How can a small binder grip a surface where oily side chains lie right beside charged ones? This site on archaemetzincin poses that problem, because covering the oily groups can also strip water from the charges.

The target sequence: MTYERVFIRLAAAGDFDKKFLFDFQKELQNTLYDNGIKATCFYNNSGTIEVDKIPSGAYTSHIGKYNTQILFSYGQEKREDSMKKLGKADVLLKVLVIVDVEIFKKGFTGLLFGEAEVGKDIAIISTAPLENHFKSAFLIKERALKEALHELGHTLGLDHCKNPGCAMNVSKDIYDIDEKKKKYCIDCLNILFNGHR

The starting binder, a nanobody: EVKLVESGGGLVQPGGSLRLSCAASGFTFSKYLMGWYRQTPGKQRDLVADILIPELTSYGDSVKGRFTISRDNTKNTVYLQMNSLKPEDTAVYYCARPRTRRGTGESYWGQGTQVTVSS

Structure prediction before any mutation:
């Protein structure tokens, strides 16, 4: 078997164009497939696109950004909802929280594009720091796909990687994201499929 | 003990249809991803389709729009409806409960059923 089979709940919260979310879903599945991961991405169990309001408690006014701790709780609620509706099926289920607002985490002062814990089930990305003055939908989507691949990689057990162009490289700004490829390097792929480098 | 028994294979003309069935036992059927795979001599088994719930299905590119996977959890049965069959669909078709977790668990396979599409 050359693929890991995974189900990914896409938990979009904010003010998103549904066309963008539709394209993102399809291209994320294709991107994961190109990396040997057979993924089924979905916004709800009925096959339609669901967009929520961002949890009201996430905004922190003196920082002007949204707290990822609250967004993780939101993601966990979405995961529990899906597992219940799937009859607690024995599958690998991850959640990708997608927001369009700036995010922060305690103890980090840089620009934050996303967050996930290695080997856990919830990943967060934000499209807000991926925008530039042009607000090109294509560029934002390409950057979001790379960031999603990075954060989902953490949930699948990957640490950061220094191999050039690997999706698991640390990114400090959008230019670092633009230098990445939508690919895990061979070392990261070996970890995913064989459990070692 | 996990047991998967396929039926419904056979010889069919191009453009014809077949319906494959797979009777499952030995596990809580509704909790597992189920799939159909196919294999031609000298090649690896390829995914044809899989299903977790009716809304969460996937298909191999060559069969999209022609094949439909379904399941009946009250009968512990997974089905593959194959329409508009082509000679290149000729293969042994396997029912599976595929491994879904890296490095753990096992895939379980049926014995396979031959599907032959020829004029």
């Amino acid at each position: 078997m050359t693929y890991e089979r995974v189900f990914i709940r896409l938990a979009a919260a904010g003010d998103f164009d549904k066309k963008f979310l539709f394209d993102f879903q399809k291209e994320l599945q294709n991107t994961l497939y190109d990396n040997g991961i057979k993924a089924t991405c979905f916004y709800n169990n009925s096959g339609t696109i669901e967009v929520d309001k961002i949890p009201s408690g996430a905004y922190t006014s003196h920082i002007g950004k949204y707290n990822t701790q609250i967004l993780f709780s939101y993601g966990q609620e979405k995961r529990e909802d899906s597992m219940k509706k799937l009859g607690k099926a024995d599958v690998l289920l991850k959640v990708l929280v997608i927001v369009d607002v700036e995010i922060f985490k305690k103890g980090f002062t840089g620009l934050l594009f996303g967050e996930a814990e290695v080997g856990k089930d919830i990943a967060i990305i934000s499209t807000a720091p991926l925008e530039n003055h042009f607000k090109s939908a294509f560029l934002i989507k390409e950057r979001a796909l790379k960031e999603a691949l990075h954060e989902l990689g953490h949930t699948l057990g990957l640490d950061h990687c220094k191999n050039p162009g690997c999706a698991m490289n640390v990114s400090k700004d959008i230019y670092d994201i633009d230098e990445k490829k939508k690919k895990y390097c061979i070392d990261c792929l070996n970890i995913l499929f064989n459990g070692h480098r | 003990e996990v047991k998967l028994v396929e039926s419904g294979g056979g010889l069919v003309q191009p453009g014809g249809s077949l319906r494959l069935s797979c009777a499952a036992s030995g596990f809580t059927f509704s909790k597992y991803l189920m799939g159909w795979y196919r294999q031609t001599p000298g090649k690896q088994r390829d995914l044809v389709a899989d299903i977790l719930i009716p809304e969460l299905t996937s298909y191999g590119d060559s069969v999209k729009g022609r094949f439909t996977i379904s399941r009946d959890n009250t009968k512990n049965t997974v089905y593959l409806q194959m329409n508009s069959l082509k000679p290149e669909d000729t293969a042994v078709y396997y029912c599976a409960r595929p491994r879904t977790r890296r490095g753990t668990g096992e895939s379980y396979w049926g014995q396979g059923t031959q599907v032959t599409v020829s004029s």

Numbering is sequential along each chain, not by an antibody scheme. All structures and binding changes here are computed, and none is confirmed by measurement. Each round modifies the working design, the best so far.

What does changing binder leucine 52 to isoleucine and isoleucine 53 to valine do to binding? Both touch target Leu86, and Leu52 also meets target Phe7 and Val91.

Result: It impairs predicted binding, so the starting design stays. Ile52 trades target Val91 for Ala89, Val53 only grazes target Lys85, and binder Tyr32 leaves target Asp90. Both replacements are oily, which suggests that shape matters too.

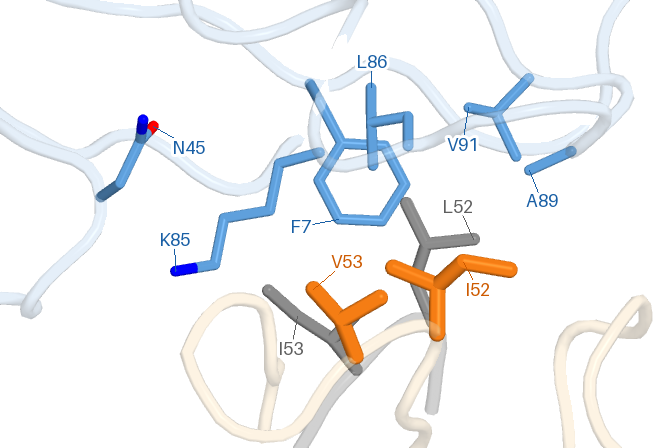
Leucine 52 to isoleucine and isoleucine 53 to valine, old side chains gray and new orange, with target Phe7, Leu86 and Val91 in blue. Here and below, any dashes link polar atoms that lie close in one sampled model; the discussion ignores those that don't recur across predictions.

Would changing binder arginine 101 to tyrosine and arginine 102 to proline disrupt binding? Arg101 skims target Asp90 and Val91, while Arg102 touches target Phe193 and hydrogen-bonds to the Ile191 backbone.

Result: No, predicted binding improves, and both are kept. Tyr101 rests on target Leu92, Pro102 brushes target Met1, and binder Ser58 gains a hydrogen bond to target Thr40. An aromatic ring may suit this oily spot better than a charge, though either replacement could be responsible.

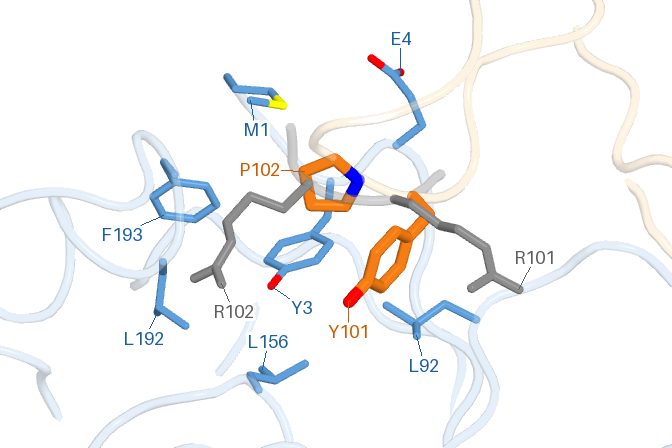
Arginine 101 to tyrosine and arginine 102 to proline, with target Met1, Leu92 and Phe193.

Is changing binder serine 58 to methionine and serine 107 to asparagine a help, a hindrance, or neither? Ser58 hydrogen-bonds to target Arg5 and Thr40; Ser107 has no lasting contact.

Result: A predicted help, and both carry forward. Met58 lies against target Arg5 and Lys38, while Asn107 hardly reaches target Glu4. Binder Leu47 now meets Lys38 too, and binder Thr57 gains a backbone hydrogen bond to target Thr40. Methionine plausibly suits the carbon stems of arginine and lysine.

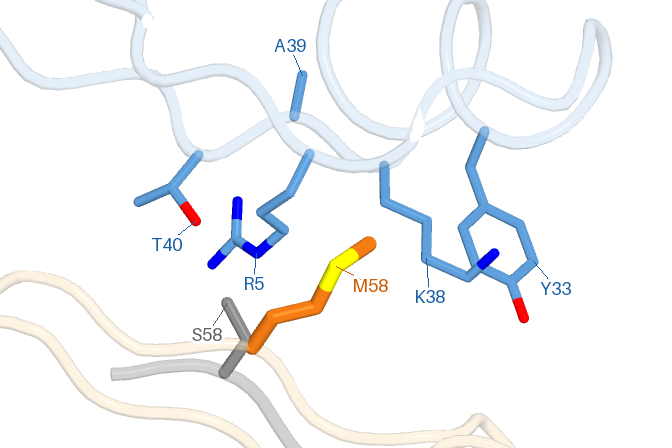
Serine 58 to methionine, with target Arg5, Lys38 and Thr40.

What happens on changing binder glycine 103 to aspartate and threonine 104 to arginine? Gly103 grazes target Thr2, and Thr104 has no regular partner.

Result: Predicted binding is about unchanged, and neither is kept. Asp103 finds no stable contact and Arg104 only skims target Asp90, so the pair seems to add little.

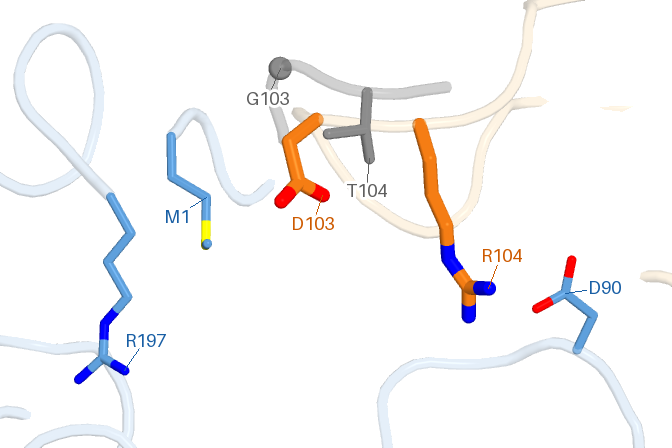
Glycine 103 to aspartate and threonine 104 to arginine, with target Met1 and Asp90.

Would binding suffer from changing binder methionine 58 to glutamate and proline 102 to tyrosine? In the working design, Met58 touches target Arg5 and Lys38, and Pro102 rests on target Tyr3.

Result: Yes, predicted binding falls sharply, and both are dropped. Glu58 forms a salt bridge with target Arg5 and a hydrogen bond with Gln29, while Tyr102 meets target Leu92 and Leu156. These may not repay the lost contact with target Lys38 and the broken bond from binder Thr57 to target Thr40.

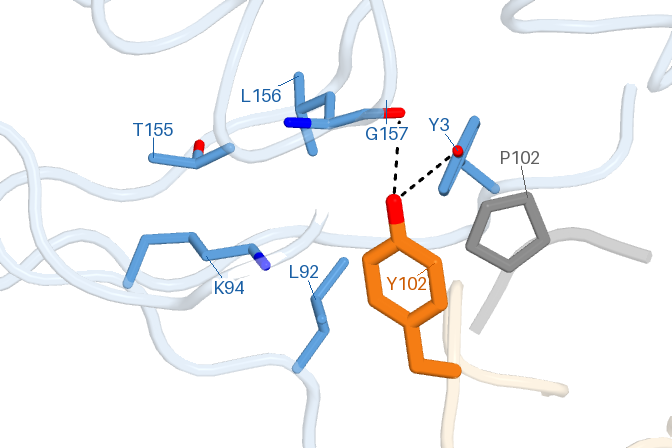
Proline 102 to tyrosine, the old binder overlaid on the new pose, with target Tyr3, Leu92 and Leu156.

What is the verdict on changing binder leucine 52 to asparagine and isoleucine 53 to tyrosine? Between them, the old residues cover target Phe7, Leu86 and Val91.

Result: A large predicted hindrance, and neither stays. The variant cannot be placed reliably, so its contacts are unknown. A polar amide and a bulky ring may both fit this oily patch poorly.

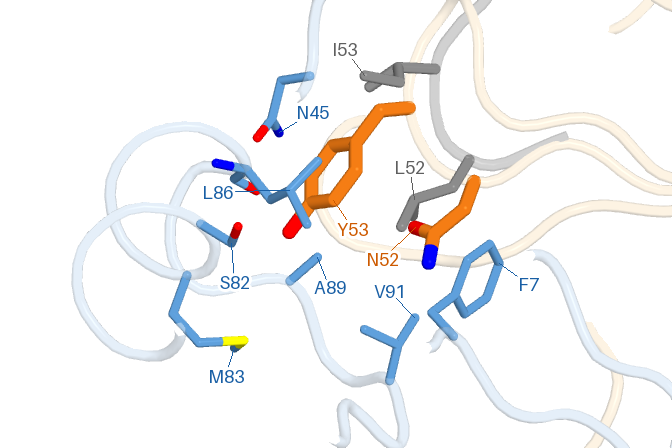
Leucine 52 to asparagine and isoleucine 53 to tyrosine, overlaid on the earlier design's pose, with target Phe7, Leu86 and Val91.

How does binding respond to changing binder arginine 99 to lysine and proline 102 to tyrosine? Arg99 hydrogen-bonds to target Thr2 and forms a salt bridge with Glu4; Pro102 touches target Tyr3.

Result: Computed binding stays about level, and the working design stands. Lys99 holds neither partner, while Tyr102 hydrogen-bonds to the backbone of target Leu156. Either the lost contacts matter little or the two replacements offset each other.

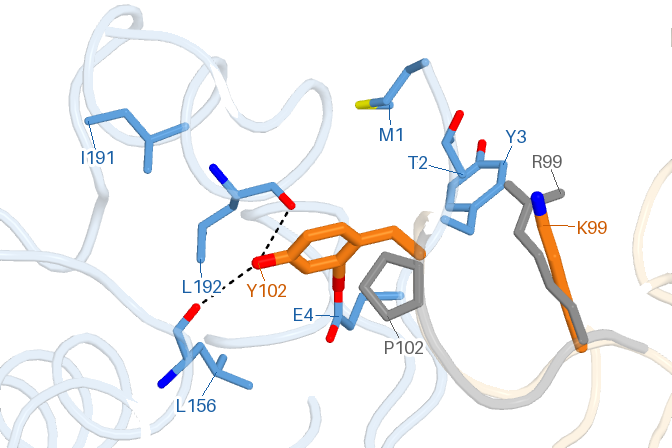
Arginine 99 to lysine and proline 102 to tyrosine, with target Thr2, Tyr3, Glu4 and Leu156.

Would changing binder leucine 56 to valine and proline 102 to serine weaken binding? Leu56 spans target Phe7, Thr40, Phe42 and Leu86, and Pro102 meets target Tyr3.

Result: Yes, greatly, by prediction, so both are discarded. Val56 no longer reaches target Leu86, and binder Tyr32 leaves target Asp90. Ser102 hydrogen-bonds to target Thr2, and binder Thr100 pairs with the backbone of target Glu4 and Arg5. Such bonds replace bonds to water, so they may not compensate for lost oily contact.

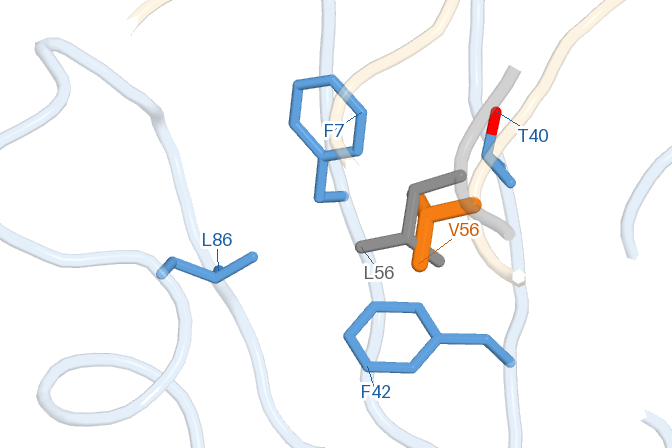
Leucine 56 to valine, with target Phe7, Thr40, Phe42 and Leu86.

Does changing binder aspartate 50 to glutamine and proline 102 to tyrosine help, hinder, or do neither? Asp50 forms a salt bridge with target Arg5, while Pro102 lies against target Tyr3.

Result: It hinders predicted binding badly, and neither is kept. Gln50 hydrogen-bonds to target Thr40, and Tyr102 engages target Thr2, Tyr3, Glu4, Phe193 and His196. Binder residues 98 to 100 gain contacts, but binder Leu33, Leu47 and Thr57 lose target Phe7, Lys38 and Thr40 respectively. Since Tyr102 is tolerated alongside Lys99, the missing salt bridge is the likelier cause.

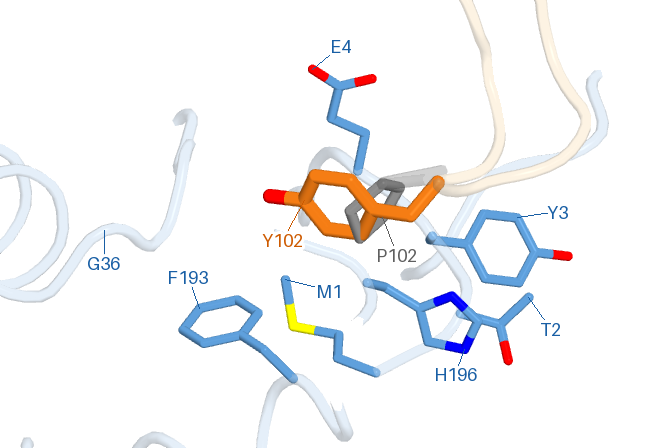
Proline 102 to tyrosine, the old binder overlaid on the new pose, with target Thr2, Tyr3, Phe193 and His196.

What comes of changing binder lysine 31 to tyrosine and isoleucine 53 to serine? Lys31 shares a backbone hydrogen bond with target Asp90, and Ile53 touches target Leu86.

Result: Predicted binding is much weaker, so the pair is rejected. Tyr31 keeps the backbone bond and adds contact with target Gly87 and Lys88, but Ser53 has no consistent partner. Losing oily contact with target Leu86 is a plausible cost.

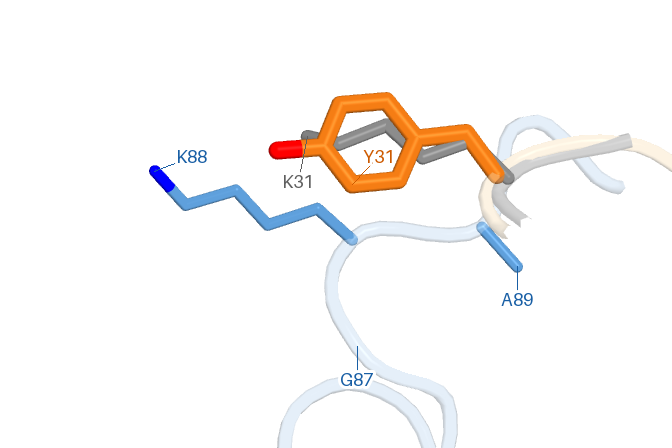
Lysine 31 to tyrosine, with target Gly87, Lys88 and Ala89.

Would changing binder tyrosine 32 to phenylalanine and leucine 56 to asparagine disturb binding? Tyr32 leans on target Asp90, and Leu56 on target Phe7, Thr40, Phe42 and Leu86.

Result: Yes, modelled binding is severely disrupted, and both are dropped. No trustworthy arrangement of the complex emerges. Putting an amide among oily groups seems the harsher replacement, but the lost tyrosine hydroxyl could also matter.

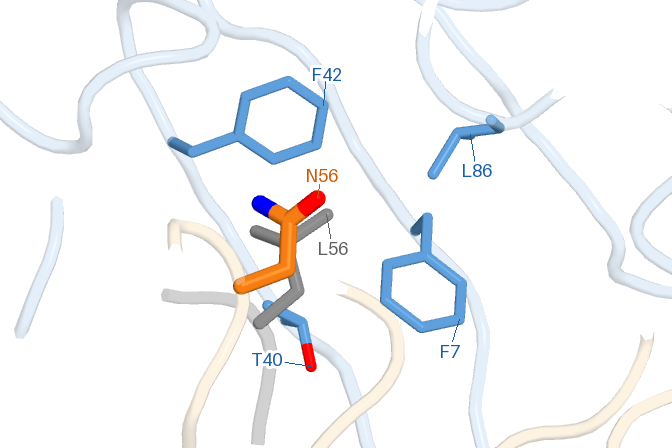
Leucine 56 to asparagine, with target Phe7, Phe42 and Leu86.

Is it a help, a hindrance, or neither to change binder proline 98 to isoleucine and threonine 104 to arginine? Neither old residue keeps contact with the target.

Result: A help in the prediction, and both join the working design. Arg104 forms a salt bridge with target Asp90, while Ile98 has no lasting contact. Binder Thr100 meets target Arg5 and moves its hydrogen bond from the backbone of target Asp90 to that of Leu92. Arg104 brings no gain when paired with Asp103, so perhaps that neighbouring acid interferes, or replacing proline lets the loop adjust.

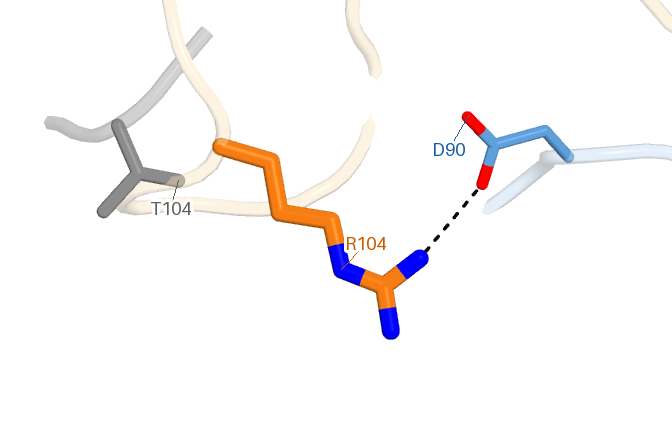
Threonine 104 to arginine, with target Asp90.

What is the effect of changing binder lysine 31 to threonine and threonine 100 to valine? Lys31 bonds to target Asp90, backbone to backbone. Thr100 touches target Arg5, Val91 and Leu92, hydrogen-bonding to the last one's backbone.

Result: Predicted binding is greatly impaired, and neither stays. Thr31 retains the backbone bond, but Val100 loses its hydrogen bond and its contact with target Arg5. Binder Pro102 gains target Thr2, while binder Tyr32 loses target Asp90. Valine resembles threonine in shape, so the missing hydroxyl is a reasonable suspect.

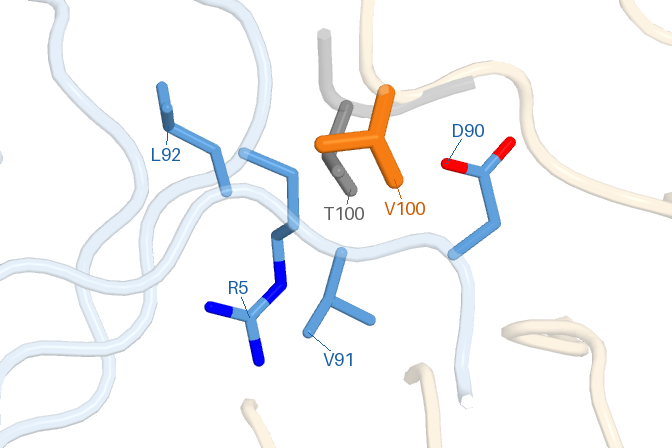
Threonine 100 to valine, with target Arg5, Val91 and Leu92.

Would changing binder leucine 33 to phenylalanine and methionine 58 to glutamine disrupt binding? Leu33 sits against target Arg5 and Phe7, and Met58 against target Arg5, Lys38 and Ala39.

Result: Yes, expected binding drops steeply, and both are set aside. The variant's placement is too uncertain for contacts to explain why. Crowding by the ring and the amide's greater polarity are both possibilities.

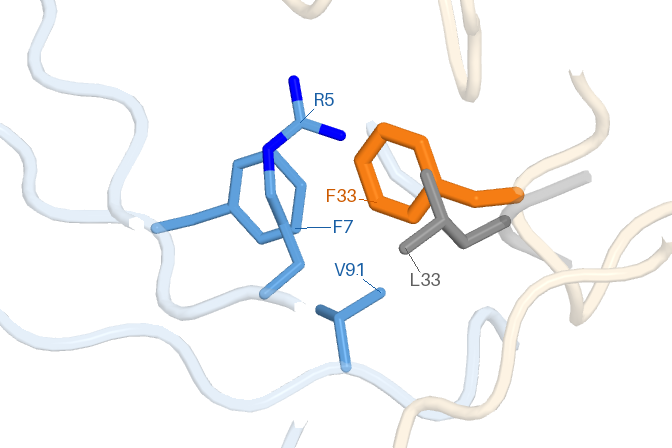
Leucine 33 to phenylalanine, with target Arg5, Phe7 and Val91.

What is the verdict on changing binder glycine 103 to leucine and arginine 104 to tyrosine? Gly103 brushes target Met1, and Arg104 pairs with target Asp90.

Result: A major predicted hindrance, so the working design stands. Both new residues graze target Thr2, and Leu103 also skims target Glu4. The salt bridge disappears, and binder Thr100 stops resting on target Val91 and Leu92. Losing the charge, glycine's flexibility, or both may unsettle the loop.

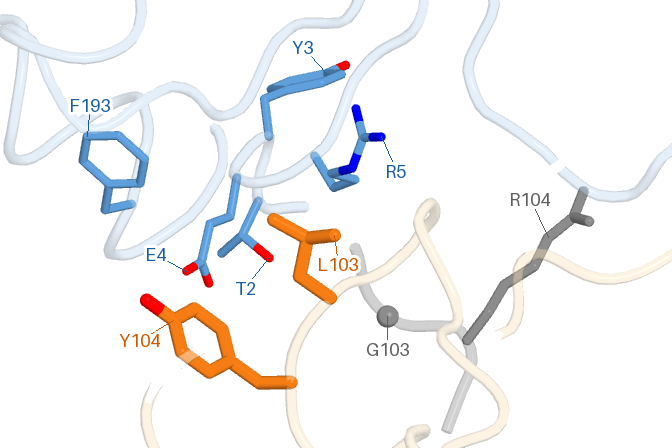
Glycine 103 to leucine and arginine 104 to tyrosine, the old binder overlaid on the new pose, with target Thr2 and Glu4.

The best design overall carries Met58, Ile98, Tyr101, Pro102, Arg104 and Asn107. It is predicted to bind far better than the start, with a confidently modelled interface.

Its sequence: EVKLVESGGGLVQPGGSLRLSCAASGFTFSKYLMGWYRQTPGKQRDLVADILIPELTMYGDSVKGRFTISRDNTKNTVYLQMNSLKPEDTAVYYCARIRTYPGRGENYWGQGTQVTVSS

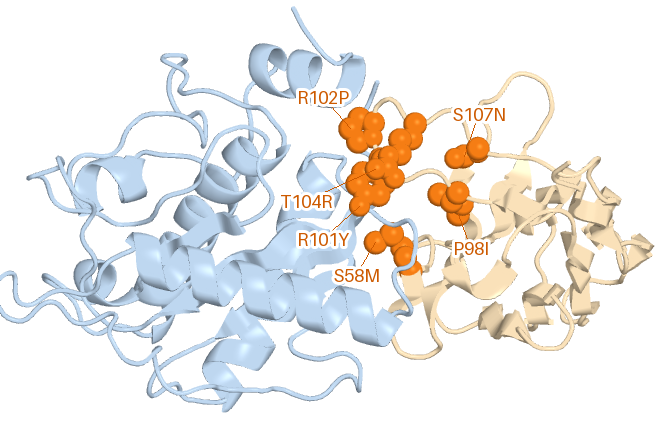
The whole final complex, target pale blue and binder pale orange, with side chains that differ from the start as orange spheres.

What does this target want from a binder? The predictions favor aliphatic side chains over its Phe7, Phe42, Leu86 and Val91, supplied by binder Leu33, Leu52, Ile53 and Leu56. They favor opposite charges beside that patch: binder Asp50 for target Arg5, and binder Arg104 for target Asp90, which binder Tyr32 and the Lys31 backbone also touch. A long nonpolar side chain at binder position 58 suits target Arg5 and Lys38, while a small hydroxyl-bearing residue at 100 and an aromatic ring at 101 suit target Val91 and Leu92.

Because replacements come in pairs, each individual preference is an inference. Taken together, the predictions argue against shrinking, reshaping or adding polarity to the oily core, against removing either charge pair, and against trading these contacts for extra hydrogen bonds near the target's amino terminus.